# A nanobody against the helices and strand of a bacterial toxin

A protein surface that mixes hydrocarbon, charge and backbone polar groups poses a problem of compensation: a binder that strips water from it must supply suitable partners in return. The site on this bacterial toxin was such a surface, with leucines and alanines lying among charged and amide side chains on its helices, and a strand running nearby. The binder was a nanobody, numbered sequentially along its chain rather than by an antibody convention.

Target sequence: MSRADFTVVLSELAALDLADILQYTLEQWGERQMNLYAAKLNRGVRQLAANPQLGKPREDWFPGCRCFPVEHHLALYAVVEHEVRIARFFHERVDVPRHLP

Starting nanobody: DVQLVESGGGLVQPGGSLRLSCAASGRPLRFFAVGWFRQAPGKAREFVVAIDGNGKTHDAVSLEGRFTISRDNAKNTVYLQINSLRPEDTAVYYCASLVLWFVDSVSSERQYNYWGQGTLVTVSS

Co-folded model of the target and the binder:
């Protein structure tokens, strides 16, 4: 029996970020490309569930923050207990400190 | 934000059928997996069935295929068809949604970001 993956939990803002990303992709490139991109994002999140230490520490952004590139986006997350808590998804070109609370 | 509203609950006799609806507003459900959960009086809320973003369905094994989920993205609505109703199916039924879906996570209520208020199904003779 393999060691259980970490549970991935999305903040409400992260869930809205993902919905916005998928809507934008649908509008720009259509349903097929949106589905392909969603699958890629999903695989990236699975990587974090399996190995939460993949992301680079960014304590300067918020306590416990790690960031992990998934396709053209960054997942900002923290590891708490046995959970990967994703706070946000930002586009890779975003100046992150300008968009944090 | 996403709002979910269940409907279609009511009183039915054993052996009967019901169709529950989960209507969404705020965002298109096409970006979400949608699950149905239920809570009988005095019991924990339990997973019933889900349909993921790829259209694949996931059932709780104990329900013996009596529950069928479908989605209509044009109406932004998900349906739960319940057949061969039994008294133990009496519960408040909730629909819930989550944006990013892992096949292994659609049965865990902790993964769902948005929840409806529930609709009561009562099965009695």
């Amino acid at each position: 029996m393999s060691r259980a993956d970490f549970t991935v939990v999305l903040s409400e803002l992260a869930a809205l970020d993902l919905a916005d990303i998928l809507q934008y992709t649908l509008e720009q490139w259509g349903e097929r490309q949106m589905n392909l991109y969603a699958a890629k994002l999903n695989r990236g999140v699975r990587q974090l569930a399996a190995n939460p230490q993949l992301g680079k520490p960014r304590e300067d952004w918020f306590p416990g923050c790690r960031c992990f590139p998934v396709e053209h986006h960054l997942a900002l997350y923290a590891v708490v207990e046995h959970e990967v808590r994703i706070a946000r998804f930002f586009h890779e070109r975003v100046d992150v400190p300008r968009h944090l609370p | 934000d996403v709002q979910l509203v269940e409907s279609g609950g009511g009183l039915v006799q054993p052996g009967g059928s019901l169709r529950l609806s989960c209507a969404a507003s705020g965002r298109p459900l096409r970006f979400f997996a949608v699950g149905w959960f239920r809570q009988a009086p005095g019991k924990a809320r339990e997973f019933v069935v889900a349909i993921d973003g790829n259209g694949k369905t996931h059932d709780a094994v104990s329900l013996e295929g009596r529950f069928t989920i479908s989605r209509d993205n044009a109406k932004n609505t998900v349906y739960l068809q319940i057949n061969s109703l039994r008294p133990e199916d009496t519960a408040v039924y909730y629909c819930a949604s989550l944006v990013l879906w892992f096949v292994d996570s659609v049965s865990s209520e902790r993964q769902y970001n948005y929840w409806g208020q529930g609709t009561l199904v009562t099965v009695s003779s």

All structures were modelled, and every effect on binding came from a computed assessment of the interface, not from experiment. Each candidate was made from, and compared with, the parent sequence, meaning the best design up to that point. Mutations always refer to the nanobody.

## 1. R27S

R27, in CDR1, lay against target L16 and formed a salt bridge with target D20. Serine in its place reduced predicted binding, and the parent sequence was kept. S27 only grazed target A19. A short, neutral side chain probably could replace neither arginine's charge nor its hydrocarbon stem.

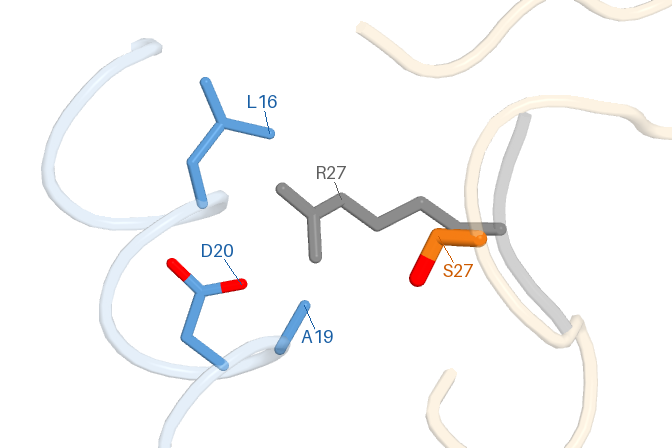
R27S near target L16, A19 and D20, with the old side chain gray, the new one orange and target residues blue. In every panel, a dashed line is a polar contact in that particular model; some don't hold up in repeat predictions, and the text doesn't count them.

## 2. N113R

In CDR3, N113 hydrogen-bonded to the backbone of target L10 and rested on target A15. The calculation disfavored arginine, which was dropped. R113 could not be placed reliably, so any explanation is tentative, but its length may have been ill suited to a close approach to the backbone.

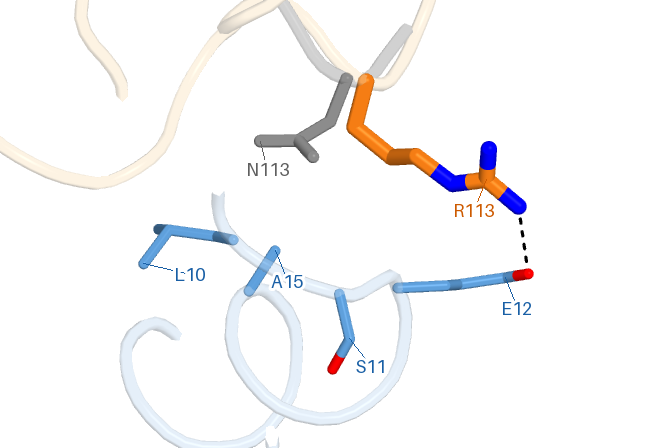
N113R with target L10, S11, E12 and A15.

## 3. L100M

L100, also in CDR3, made a nonpolar contact with target L18. With methionine, predicted binding was unchanged, and the parent sequence stood. M100 merely brushed target N42, suggesting that the L18 contact had contributed little.

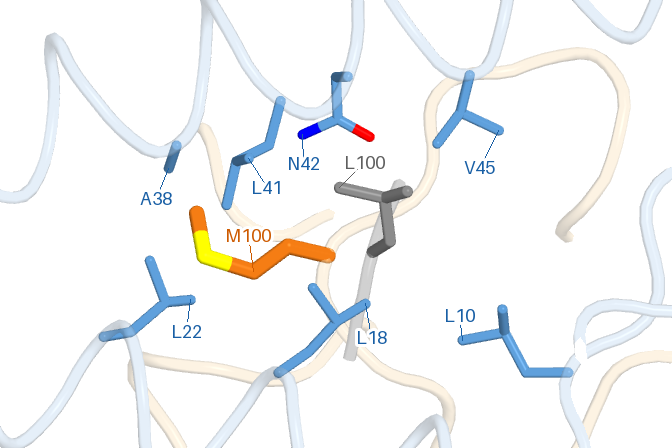
L100M among target L10, L18, L22, A38, L41, N42 and V45.

## 4. R30W

R30 of CDR1 lay along target L26 and paired with the carboxylate of target E31. Predicted binding was reduced by tryptophan, and the candidate was set aside. W30 covered target L26, E31 and M34, but the salt bridge was gone. Binder F31 also lost target L26, and binder N113 lost its backbone hydrogen bond. The broader nonpolar contact apparently did not repay these losses.

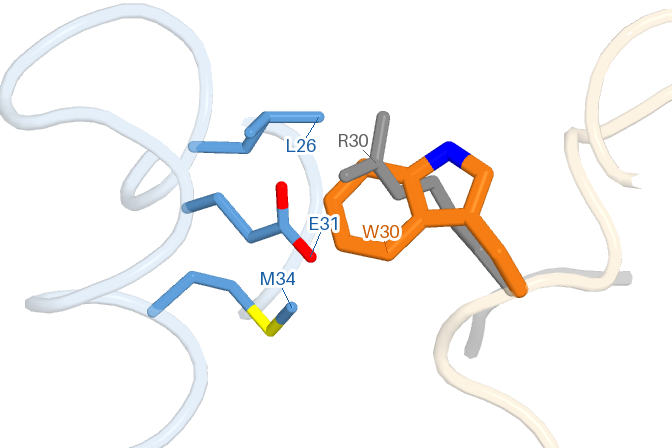
R30W beside target L26, E31 and M34.

## 5. L100R

Here binder L100, the neighbor of target L18, became arginine. The calculation showed no real preference, so leucine remained. R100 hydrogen-bonded to target N35. A flexible side chain could seemingly find a polar partner here, trading one modest interaction for another.

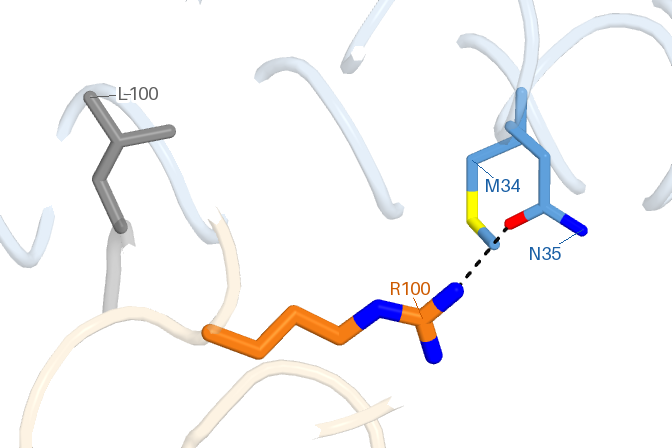
L100R with target M34 and N35, the old binder superimposed on the new pose.

## 6. V99W

V99, in CDR3, sat against the helical target residues A15 and L18. Tryptophan was strongly disfavored by the calculation and was not retained. The model gave no dependable placement for W99. The likeliest inference was that a rigid indole was too large for a spot so near the helix.

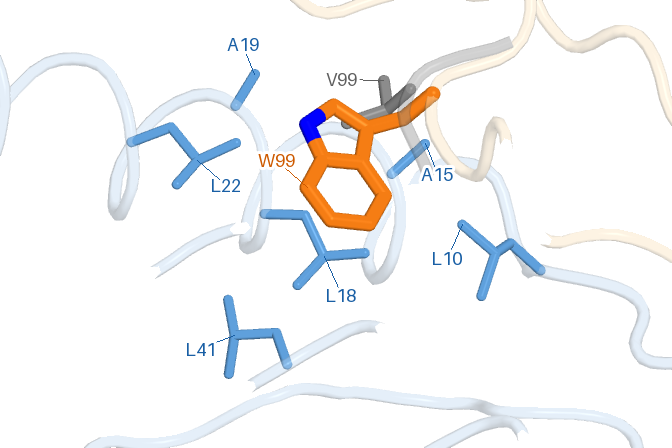
V99W amid target L10, A15, L18, A19, L22 and L41.

## 7. N113H

Histidine replaced binder N113, which had touched target A15 and bonded to the backbone of target L10. Predicted binding was essentially unchanged, and asparagine stayed. H113 preserved the hydrogen bond and contacted target L10, S11, E12 and A15, while binder W101 reached target L22. A compact hydrogen-bonding group seemed sufficient, with extra contact adding no clear benefit.

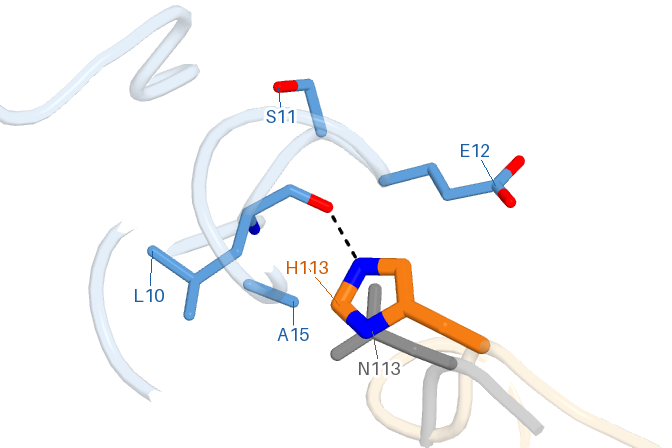
N113H alongside target L10, S11, E12 and A15.

## 8. Y114V

Y114 of CDR3 made only glancing contact with target E12, A15 and L16. Valine reduced predicted binding and was discarded. V114 had no persistent partner on the target, although binder F32 gained contact with target A19. The contacts explained this poorly; the tyrosine may have helped support the loop.

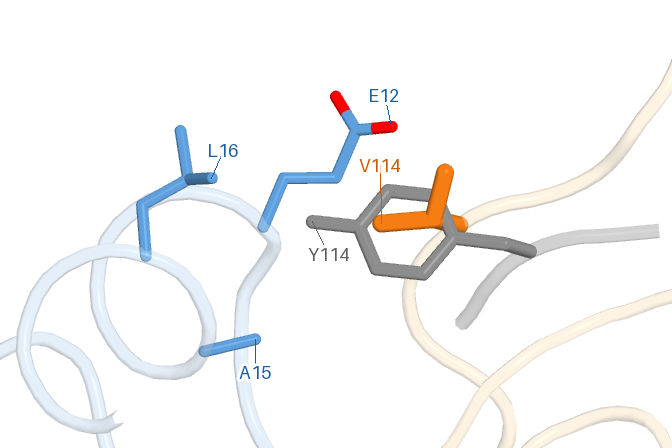
Y114V near target E12, A15 and L16.

## 9. G53R

G53, in CDR2, had no lasting contact with the target. Arginine improved predicted binding greatly, and this candidate became the parent sequence. R53 hydrogen-bonded to target N35, and binder L100 gained contacts with target A38 and L41. The long side chain probably bridged a gap that glycine had left open, without sacrificing an existing interaction.

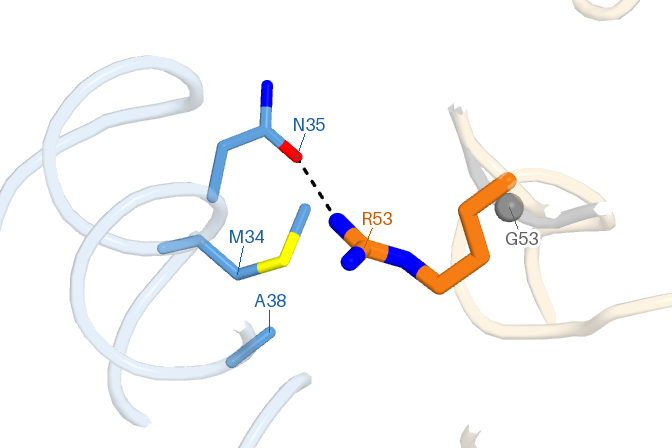
G53R facing target M34, N35 and A38.

## 10. R53S/W101L

Binder R53 bonded to target N35, while W101 in CDR3 used its backbone to bond to target N42. The double mutation was disfavored, leaving the parent sequence in place. S53 fell out of contact, L101 scarcely met target N42, and binder L100 lost target A38 and L41. Removing the helpful arginine was a plausible cause, but the cost of W101L could not be separated from it.

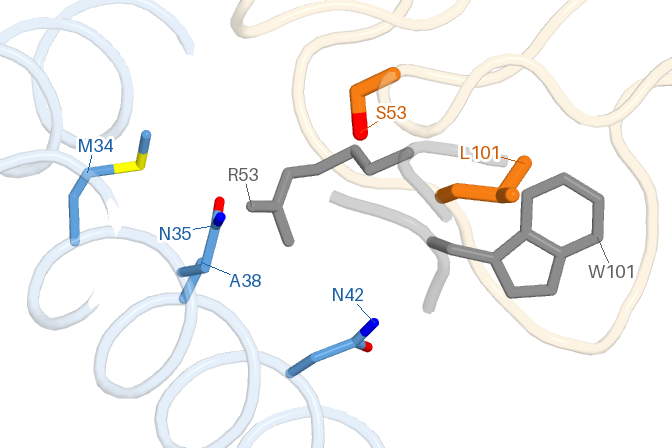
R53S/W101L with target M34, N35, A38 and N42.

## 11. F102M/R110E

In CDR3, F102 contacted target V8, L10 and V45, with a backbone hydrogen bond to target N42. R110 formed a salt bridge with target E83, though it lay near the similarly charged target R85. Together the mutations reduced predicted binding, and neither was kept.

M102 touched only target R46, E110 placed a negative charge beside target E83, and binder D104 lost its salt bridge to target R46. Charge repulsion and poorer nonpolar contact could each have contributed.

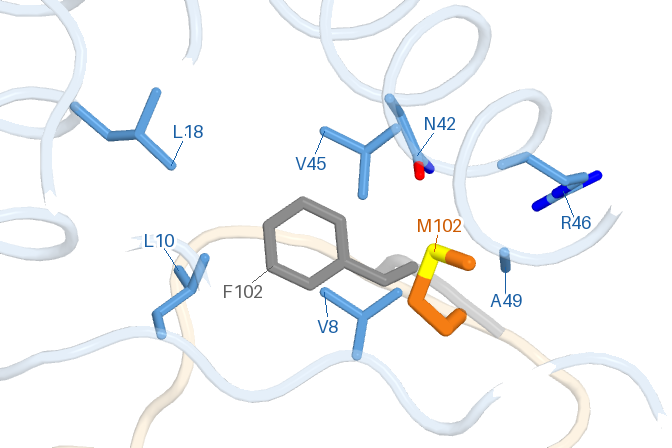
F102M with target V8, L10, L18, N42, V45, R46 and A49.

## 12. F31R/Q111P

F31 of CDR1 covered a largely nonpolar patch formed by target L22, Q23, L26 and M34. Q111 of CDR3 touched target T7 and bonded to the backbone of target V8. Predicted binding was sharply reduced, and the pair was rejected. The nanobody adopted a different pose, with R31 away from the target and P111 just skimming target A19. A charge on that patch, a proline constraining the loop, or both may have been responsible.

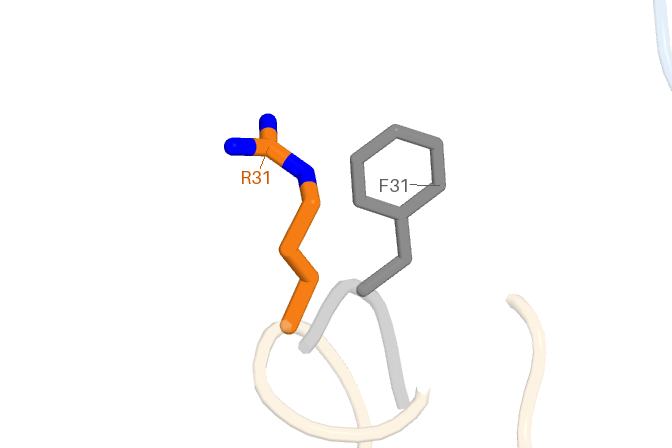
F31R with the old binder superimposed on the new pose and no target residue near enough to be drawn.

## 13. V99L

Binder V99, against target A15 and L18, was lengthened to leucine. The calculation favored this mutation, and it was carried forward. L99 kept both partners, while binder L100 exchanged target A38 and L41 for L10, N42 and V45. One additional carbon may have filled the space better and reseated the adjoining residue.

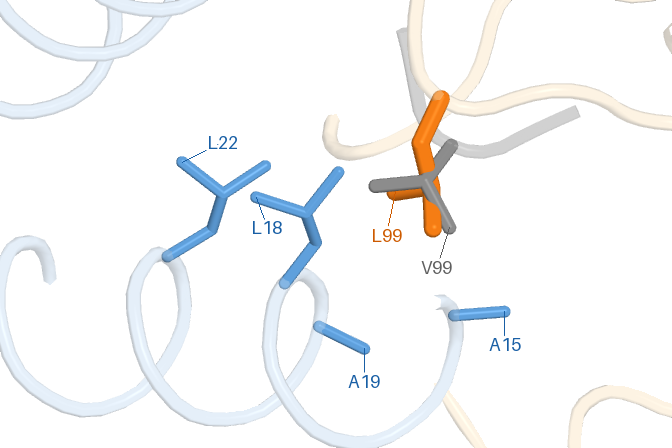
V99L against target A15, L18, A19 and L22.

## 14. L29I/S105Q

Neither L29 in CDR1 nor S105 in CDR3 touched the target consistently. Predicted binding improved, and both mutations entered the parent sequence. I29 still lacked a target partner, whereas Q105 lay against target T7 and hydrogen-bonded to the backbone of target F6 and V8. An amide can both donate and accept hydrogen bonds, making glutamine the likelier contributor, although it was never tested alone.

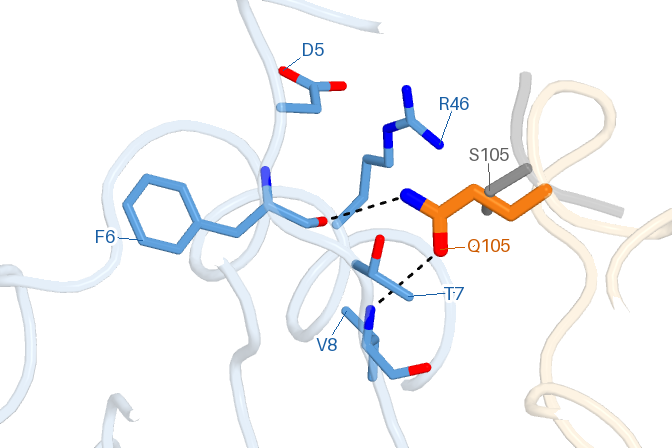
S105Q beside target D5, F6, T7, V8 and R46.

## 15. L99K

Lysine replaced binder L99, which rested on target A15 and L18. The result was a large reduction in predicted binding, so leucine was retained. The position of K99 was uncertain. Burying an ammonium group among nonpolar side chains would be costly, which probably accounted for the result.

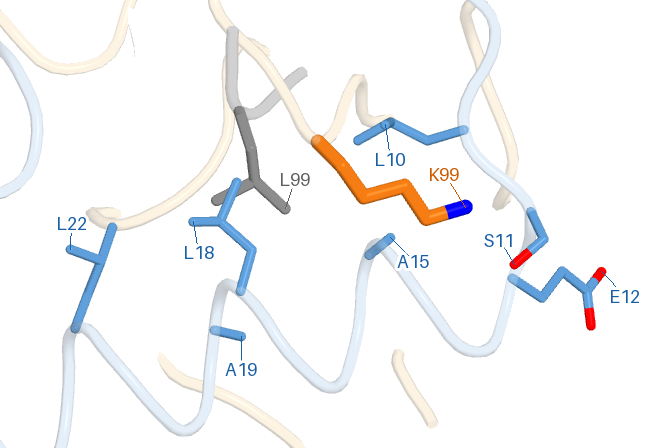
L99K amid target L10, S11, E12, A15, L18, A19 and L22.

## 16. L99Y/N113E

Binder L99 and N113 both touched target A15; the former also met target L18, and the latter bonded to the backbone of target L10. This candidate was heavily disfavored and went no further. Neither new side chain could be located with confidence. Tyrosine may have crowded the helix, as was suspected of tryptophan, and glutamate may have been repelled by target E12, but their effects were not separable.

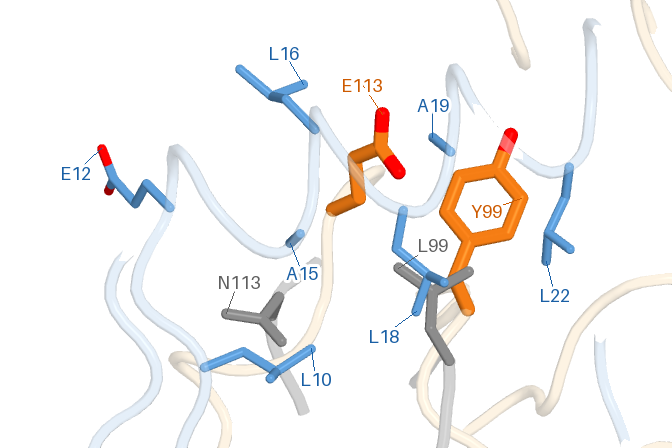
L99Y/N113E with target L10, E12, A15, L16, L18, A19 and L22.

## 17. F31L/Q111V

Binder F31 lay over target L22, Q23, L26 and M34, and binder Q111 bonded to the backbone of target V8. The pair improved predicted binding and gave a new parent sequence.

L31 kept the same partners, while V111 gave up the hydrogen bond and only grazed target T7 and V8. Elsewhere, binder R27 gained a hydrogen bond to target Q23, binder R30 met target L26, and binder R53 met target A38. The smaller leucine may have let CDR1 settle closer, though neither mutation could be credited individually.

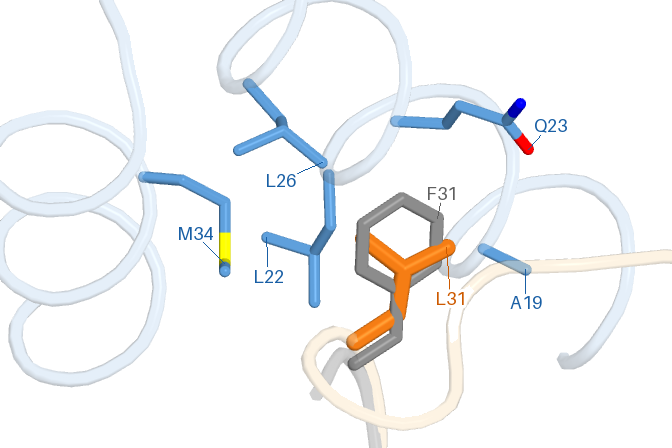
F31L over target A19, L22, Q23, L26 and M34.

## 18. H58K/F102L

Binder H58, on the CDR2 side, had no regular target partner, while binder F102 contacted target V8, N42, V45 and R46. Predicted binding stayed about level, and the parent sequence was not replaced. K58 remained out of contact, and L102 retained only target V8 and R46. Unless the two effects cancelled, an aromatic ring was not essential at 102.

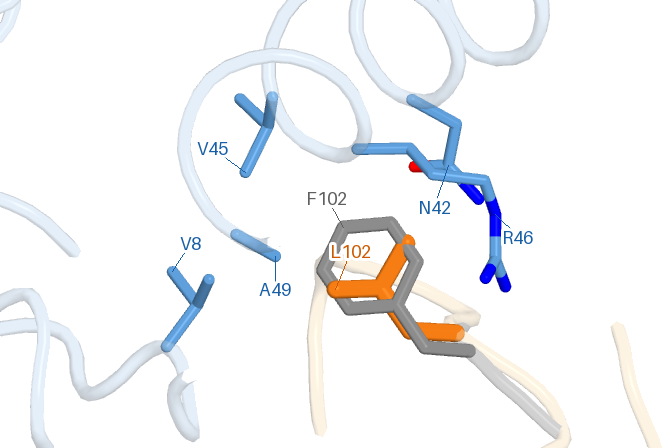
F102L with target V8, N42, V45, R46 and A49.

## 19. L100F

By now binder L100 touched target L10, L18, N42 and V45. Phenylalanine left predicted binding unchanged and was not adopted. F100 added target L41 and F89 to those partners, but binder L99 lost target A19. As methionine and arginine had suggested, this position seemed accommodating, and more contact did not bring a better prediction.

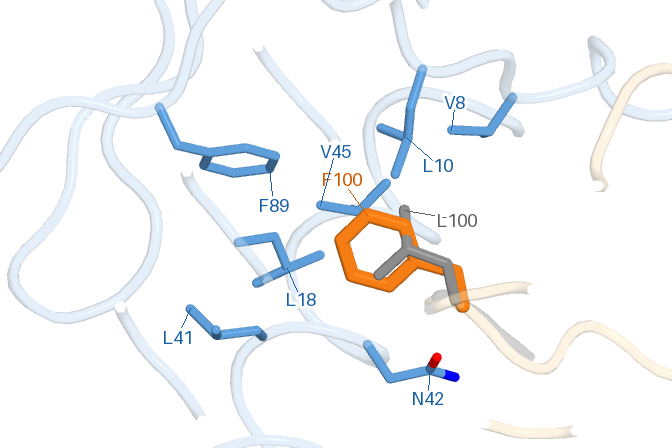
L100F among target V8, L10, L18, L41, N42, V45 and F89.

## What the target favored

The best design was candidate 17, carrying L29I/F31L/G53R/V99L/S105Q/Q111V. Its interface was modelled with confidence, and its predicted binding was greatly improved over the start.

Final nanobody: DVQLVESGGGLVQPGGSLRLSCAASGRPIRLFAVGWFRQAPGKAREFVVAIDRNGKTHDAVSLEGRFTISRDNAKNTVYLQINSLRPEDTAVYYCASLLLWFVDQVSSERVYNYWGQGTLVTVSS

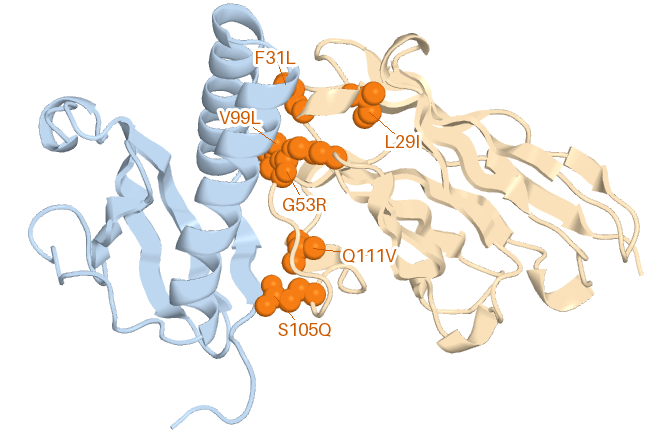
The final complex, with the target pale blue, the binder pale orange and side chains that differ from the start as orange spheres.

The predictions favored a nonpolar center of carefully matched size. Binder position 99, against target L10, A15, L18 and A19, did best with leucine, while candidates bearing an aromatic ring or a charge there fared much worse. Leucine or phenylalanine at binder 31 suited the patch around target L22, L26 and M34. Binder 100 tolerated varied side chains, and 102 accepted leucine as well as phenylalanine.

Around this center, the calculation favored polar groups with the right reach. Binder R27 and R30 paired with target D20 and E31, and the best design also kept binder R110 opposite target E83 and binder D104 opposite target R46. Arginine at binder 53 gave the one large single-step gain, first modelled bonding to target N35 and finally lying against target A38. The target backbone at F6, V8 and L10 was served by glutamine at binder 105 and asparagine or histidine at 113. Binder Y114 was worth keeping despite its light contact.

The mutations to avoid, according to these predictions, were those that removed the CDR1 salt bridges, put bulk or charge at 99, or placed a long charged side chain at 113.